The target was a K Homology domain-containing protein from Candidatus Aenigmatarchaeota archaeon. Domains of this family commonly bind RNA.

Its site spread across strands, loops and helices, combining a patch of aromatic and aliphatic side chains with a number of acidic and basic ones. The design facing it was a helical minibinder of 84 residues.

Target sequence: MFDYVLIPEEKLKILKSNKKICEELEDLCSCKFHFSDVVEIDCDDPLRTLRIKEVLKAFGRGFEIDDCLNLLDESYSLEIIEVPEFSGKSRNRQIELKGRVIGKEGKSKNLIEKYAEVKLAIYGKTISIIGKWDRVRIAREAVEMLLSGRLHGSVYRFLESQTR

Starting binder: SMEAMIEEMMAVLMDILHKTKDPELKRLAIKALQVMHEYVYESEDEGEDEELLAEMEELVKDFLAQAKRVGVRKGLGVMRRFLQ

Predicted starting complex, target first:
Amino acid sequence: MFDYVLIPEEKLKILKSNKKICEELEDLCSCKFHFSDVVEIDCDDPLRTLRIKEVLKAFGRGFEIDDCLNLLDESYSLEIIEVPEFSGKSRNRQIELKGRVIGKEGKSKNLIEKYAEVKLAIYGKTISIIGKWDRVRIAREAVEMLLSGRLHGSVYRFLESQTR
Amino acid sequence: SMEAMIEEMMAVLMDILHKTKDPELKRLAIKALQVMHEYVYESEDEGEDEELLAEMEELVKDFLAQAKRVGVRKGLGVMRRFLQ
């Protein structure tokens, strides 16, 4: 099955220059990749095609490759939150809202990751989440509370209540 | 919104990319998709956004012209609206 995945040019360059990552992905998924201005994928199996598309989308959202590989497992999911849905078009507002999710020295991001047992990536205009689907739903709500202006303490109490 | 229209165009372009055998239409679709993806998900600078929109308009014009030459007509309404 032949398909296409869009990722940022910066990330595409990494894949083009690091053949070991590409060879590992091809071996794990029994797929062939071809790189132009997009990633072209040729897999034997439609289900593997869908899973490898999620892995590559996550890589494009700024996750380390090892975290992306979890998406080969059907119990894991990727959620992508578009910051402009909360900030509007203002660049300063986008930067401000991304900063709320990261927190001082990454504290807010790290607490969400720890309590919900997810990985977060803040890249470009998105905040993205990898984890098991239950955990991702909890993490998404926490992130959206921060993007909507809720106090960090309230968000942490929410996380504690959802995660024991 | 502009992002919603662009995402709709991306879906149409992706569908055509899977179906067409015309190499130039494929090239134009891929380039347009890359520019649209950069605008929607990546660019963090207003000057860059203006440049991406301008490039996007030129690629959509070129894409529509090539689609006409090869007889691809279905689903292109969103692209014509974008150019208005």

Every structure and outcome here was computed, and none was confirmed by experiment. Each step compared one mutation with the baseline, meaning the best design up to that point.

Step 1 put asparagine in place of Leu17, which lay in the binder's first helix against the target's Tyr4. This form was predicted to perform worse than the baseline. Asn17 still met the ring, but the binder's Met14 and His18 lost their packing on it, and His18 lost its hydrogen bond to target Asp3. A polar residue probably unsettled this cluster, and a new bond from binder Gln34 to the backbone of target Asp37 did not compensate.

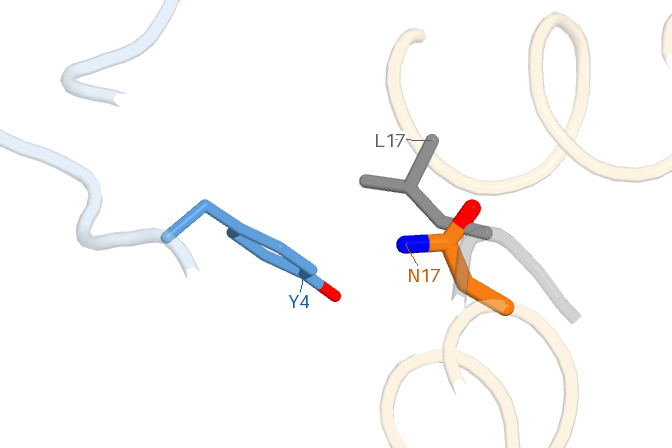
Asparagine (orange) in place of Leu17 (gray), with the target's Tyr4 (blue). In every panel, a dashed line is a polar contact in that particular model; the text counts only contacts that most of the models share.

Step 2 tried glycine in place of Glu7, a first-helix residue whose negative charge sat close to that of the target's Glu82. Predicted affinity held steady. Gly7 made no lasting contact, so simply removing the like charge seemed to achieve little.

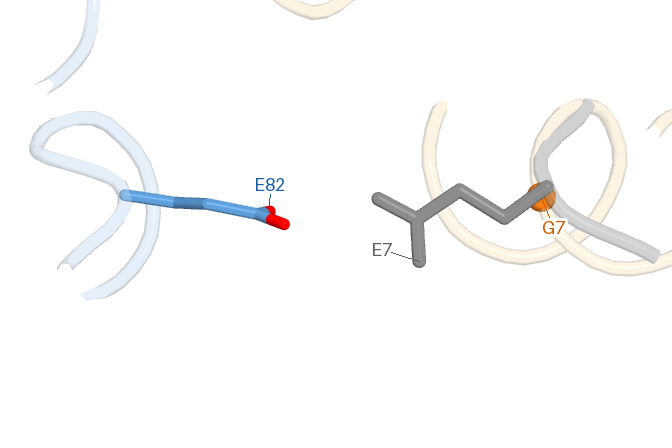
Glycine in place of Glu7, with the target's Glu82.

Step 3 placed alanine at Lys26, which grazed the target's Tyr4 from the second helix. The modelled binder bound no differently. Ala26 had no regular partner, while binder Gln34 gained a hydrogen bond to the backbone of target Ile7. The lysine had probably contributed little.

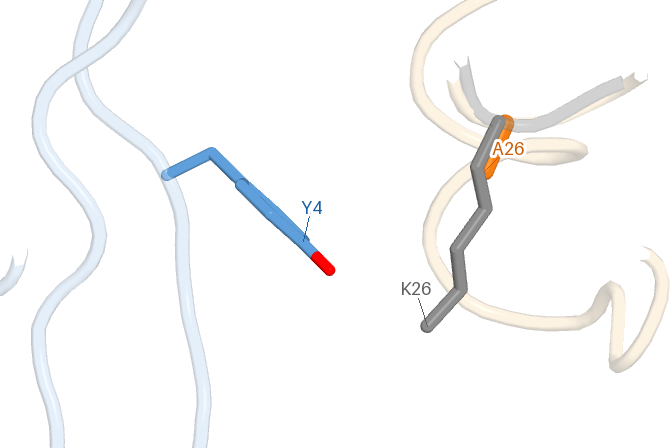
Alanine in place of Lys26, with the target's Tyr4.

Step 4 put aspartate in place of Glu7, the acid near the target's Glu82. Computed affinity was neither gained nor lost. The shorter side chain kept its charge but made no consistent contact, again suggesting that the original repulsion cost little.

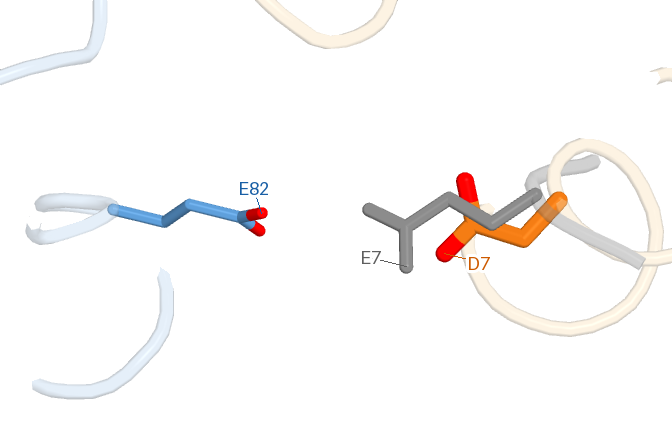
Aspartate in place of Glu7, with the target's Glu82.

Step 5 introduced histidine in place of Met14, which rested on the target's Tyr4 and Leu6 from the first helix. This was predicted to reduce affinity. His14 only brushed Leu6, and binder His18 came off Tyr4, although binder Gln34 gained a hydrogen bond to the backbone of target Asp37. A rigid, polar ring probably fitted this greasy patch less well than flexible methionine.

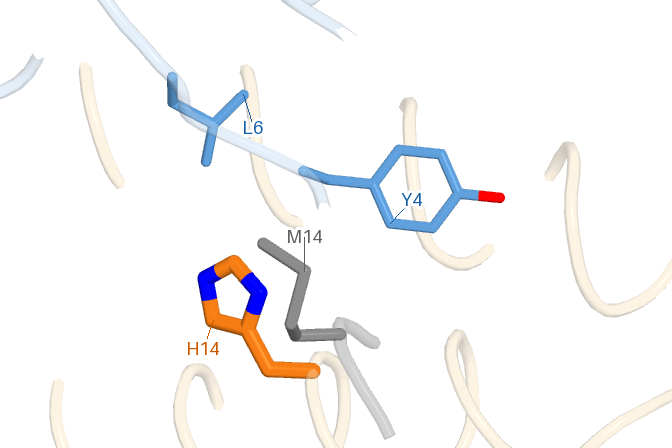
Histidine in place of Met14, with the target's Tyr4 and Leu6.

Step 6 put aspartate in place of Glu46, a third-helix residue in faint contact with the target's Arg91. The variant's expected affinity stayed level. Asp46 skimmed target Lys89 instead, apparently trading one marginal contact for another.

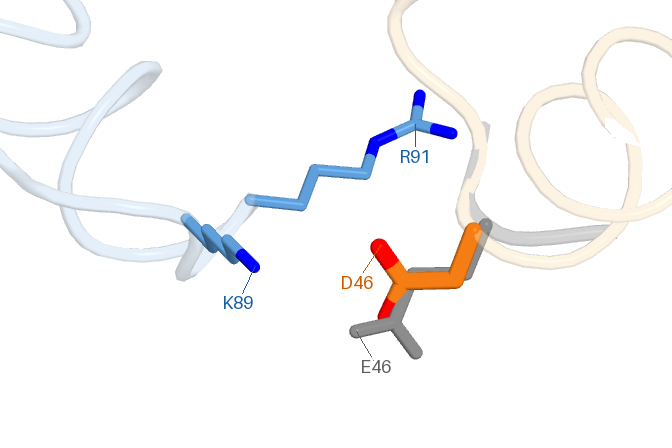
Aspartate in place of Glu46, with the target's Lys89 and Arg91.

Step 7 tried glutamate in place of the binder's Val40, which just reached the target's Lys125 from the second helix. This form was predicted to perform on a par with the baseline. The new acid sat near target Glu82, and the contacts did not explain why those like charges were tolerated.

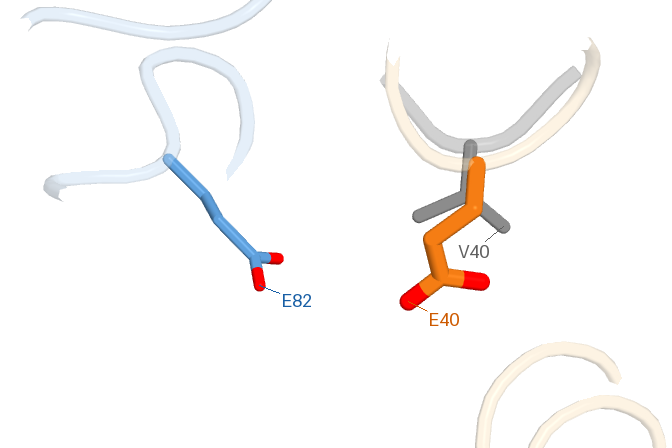
Glutamate in place of Val40, with the target's Glu82.

Step 8 put alanine in place of Gln34, a second-helix residue that lightly touched the target's Leu6, Ile7, Glu9 and Asp37. Predicted affinity went up, and this design became the baseline. Ala34 kept only slight contact with Leu6 and Asp37. No new interaction accounted for the gain, though a small, helix-favoring residue may have let the surfaces settle together more easily.

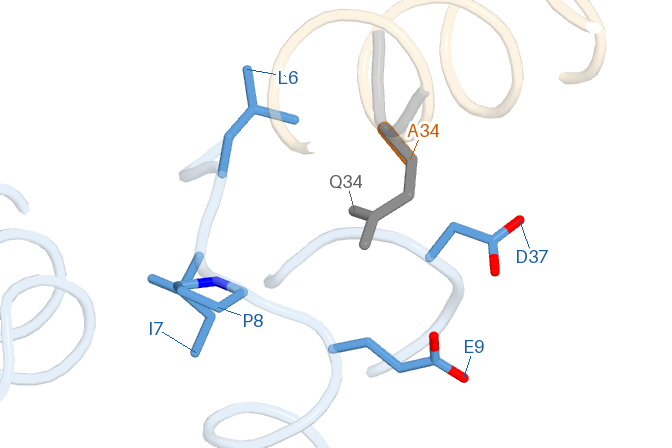
Alanine in place of Gln34, with the target's Leu6, Ile7, Pro8, Glu9 and Asp37.

Step 9 tested tyrosine in place of Glu7, still next to the target's Glu82. In the model, the binder bound about as well as before. Tyr7 formed a hydrogen bond to Glu82, but a neutral partner for that acid was apparently not enough to matter.

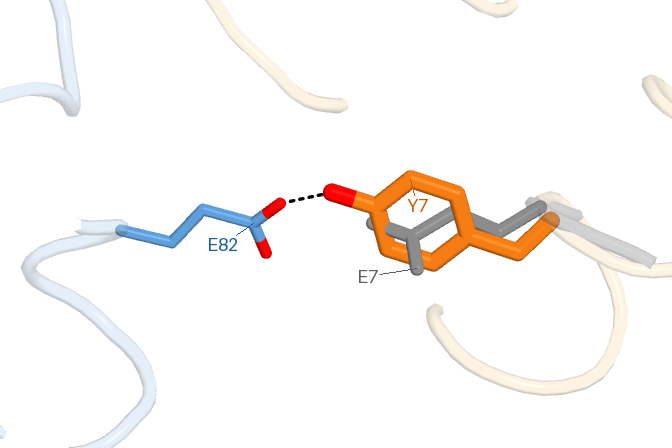
Tyrosine in place of Glu7, with the target's Glu82.

Step 10 put lysine in place of Glu7, reversing the charge beside the target's Glu82. Computed affinity was gained, and Lys7 joined Ala34 in the baseline. The lysine formed a salt bridge with Glu82. Elsewhere, the binder's Glu38 gained a hydrogen bond to the backbone of target Glu9, while also nearing its negative side chain. Since glycine, aspartate and tyrosine had made no difference at binder position 7, the benefit probably came from adding an opposite charge.

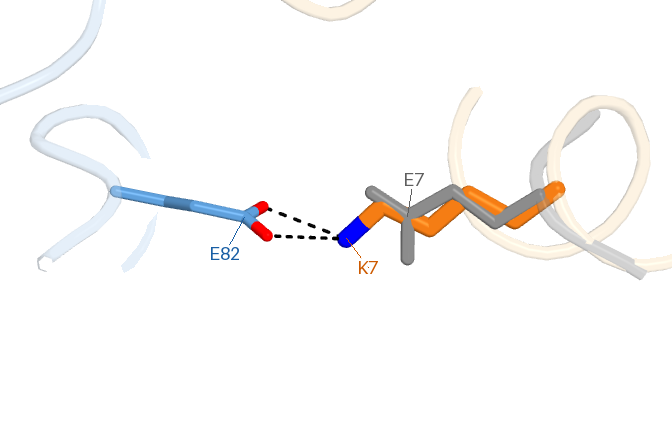
Lysine in place of Glu7, with the target's Glu82.

Step 11 tried serine in place of His18, which hydrogen-bonded to the target's Asp3 and leaned on its Tyr4 from the first helix. The mutation was expected to reduce affinity. Ser18 held neither contact, most likely because it was too short to reach.

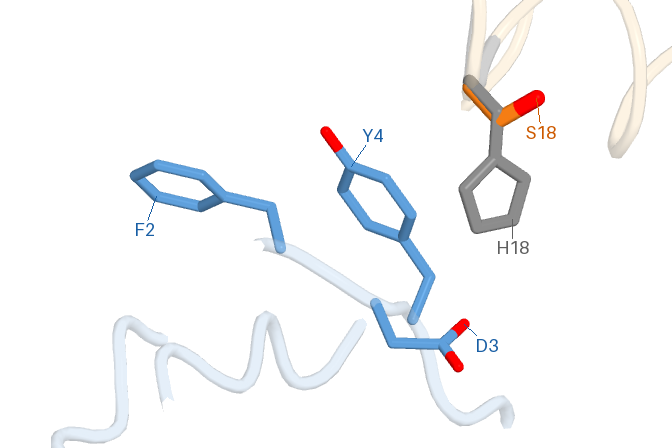
Serine in place of His18, with the target's Phe2, Asp3 and Tyr4.

Step 12 put asparagine in place of Tyr41, a second-helix residue that lay against the target's Glu82 and shared a backbone-to-backbone hydrogen bond with its Lys125. Predicted affinity declined. Asn41 preserved the backbone bond but lost the packing, suggesting that the large ring mattered in its own right.

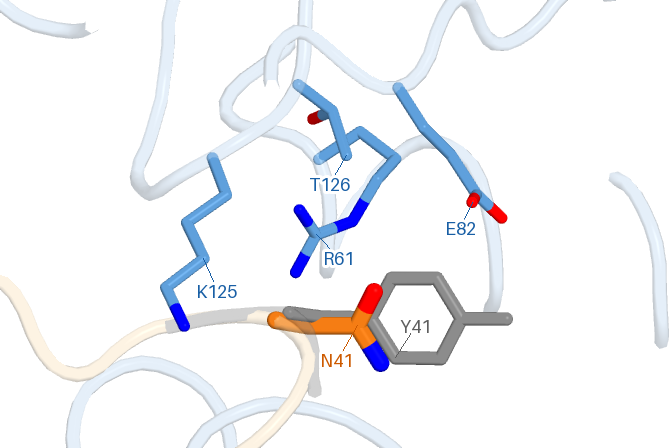
Asparagine in place of Tyr41, with the target's Arg61, Glu82, Lys125 and Thr126.

Step 13 introduced lysine in place of Ile30, which sat in the second helix against the target's Asp37 and Val38. This form was predicted to outperform the baseline and was carried forward. Lys30 kept the contact with Val38 and added a salt bridge to the target's Glu40, while binder Lys31 switched from a salt bridge with Asp37 to packing against it. Lysine probably suited the spot because its carbon chain could cover the valine while its charged tip reached the acid.

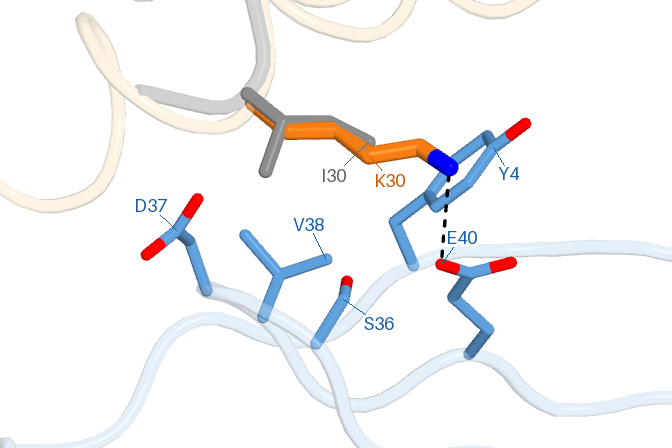
Lysine in place of Ile30, with the target's Asp37, Val38 and Glu40 among the residues drawn.

Step 14 put histidine in place of Leu17, the binder's leucine on the target's Tyr4. Modelled affinity went down sharply. His17 still touched Tyr4, and binder Leu33 now did too. However, binder Met14 came away from target Leu6, and binder His18 lost its hold on target Asp3 and Tyr4. As with asparagine, the cost seemed to come through the neighbors.

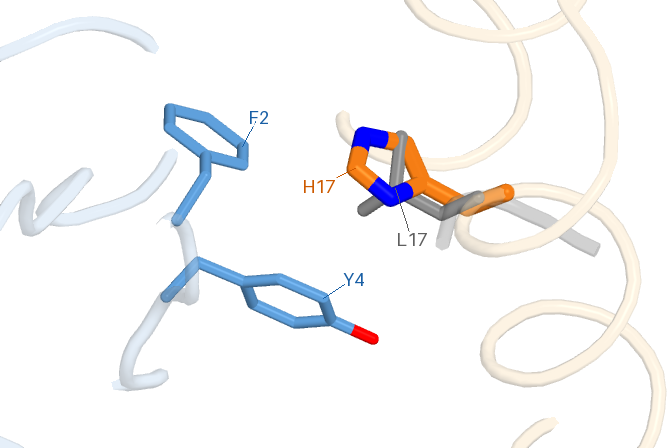
Histidine in place of Leu17, with the target's Phe2 and Tyr4.

Step 15 tried phenylalanine in place of Tyr41, whose ring met the target's Glu82 and whose backbone bonded to its Lys125. The binder was predicted to bind no differently. Phe41 retained both interactions, implying that the hydroxyl was dispensable as long as the ring remained.

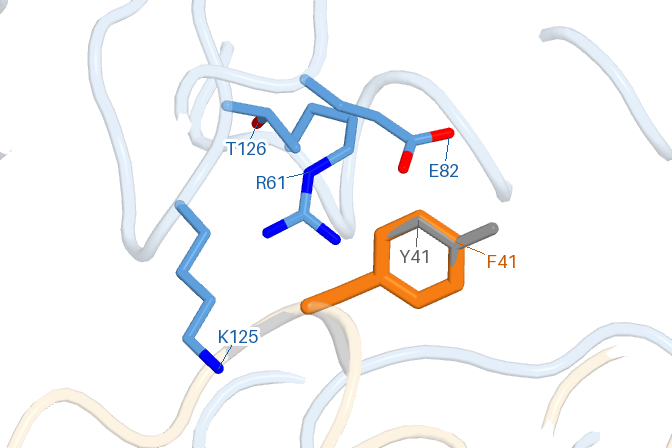
Phenylalanine in place of Tyr41, with the target's Arg61, Glu82, Lys125 and Thr126.

Step 16 put phenylalanine in place of Leu17, next to the target's Tyr4. A great deal of predicted affinity was lost. Phe17 reached both Phe2 and Tyr4 on the target, but the binder's Met14 and Lys31 lost their packing on target Leu6 and Asp37, respectively. Being hydrophobic was apparently not sufficient here, and leucine's size and shape probably mattered too.

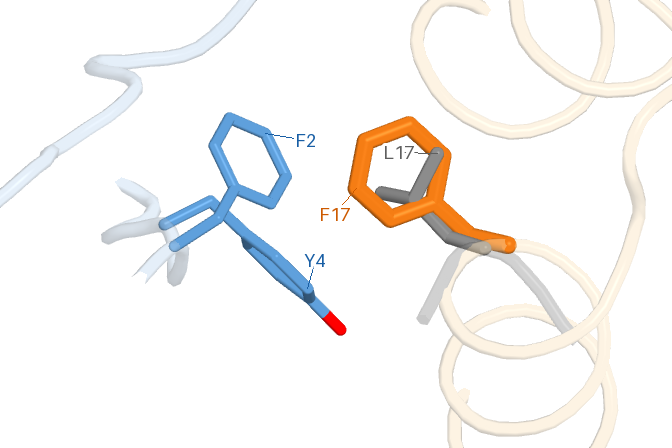
Phenylalanine in place of Leu17, with the target's Phe2 and Tyr4.

Step 17 tested tryptophan in place of Leu33, which pressed on the target's Leu6 from the second helix. This was predicted to reduce affinity greatly. Trp33 spread across target Tyr4, Val5, Leu6 and Val38, yet the binder's Met14, Ala34 and His37 lost their respective packing on target Leu6, Asp37 and Ile7. The bulky ring likely wedged the surrounding surfaces apart.

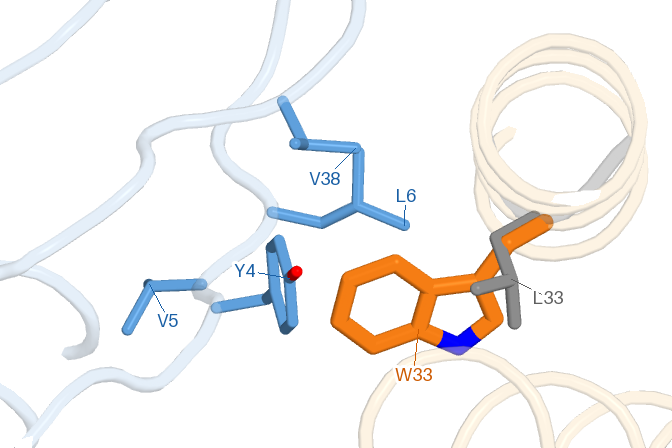
Tryptophan in place of Leu33, with the target's Tyr4, Val5, Leu6 and Val38.

The best design overall came from step 13, with lysine in place of Glu7, lysine in place of Ile30 and alanine in place of Gln34. It ranked far above the start in the predictions, and its interface was modelled with confidence.

Final binder: SMEAMIKEMMAVLMDILHKTKDPELKRLAKKALAVMHEYVYESEDEGEDEELLAEMEELVKDFLAQAKRVGVRKGLGVMRRFLQ

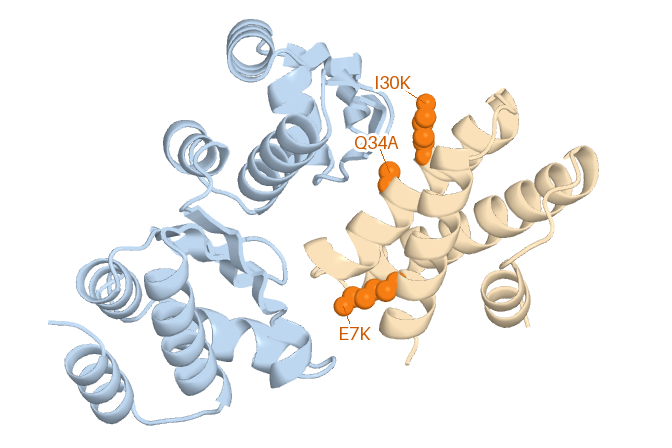
The final complex, with the target in pale blue, the binder in pale orange and the side chains that differ from the start as orange spheres.

For this target, the predictions favored a closely fitted core around its Tyr4 and Leu6. On the binder, that meant flexible Met14, medium-sized aliphatic Leu17 and Leu33, and His18, which also hydrogen-bonded to target Asp3. They preferred a small alanine at binder position 34 and an aromatic ring, either tyrosine or phenylalanine, at position 41.

Around that core, they favored lysines at binder positions 7 and 30 to pair with the target's Glu82 and Glu40. The binder's Glu42, Glu44 and Asp49 formed salt bridges with target Arg61, Lys98 and Arg91, respectively, though no step tested their importance. The changes to avoid were polar replacements at binder positions 14 and 17, short side chains at 18 and 41, and bulky rings at 17 and 33, which gained contacts of their own while other binder residues lost theirs.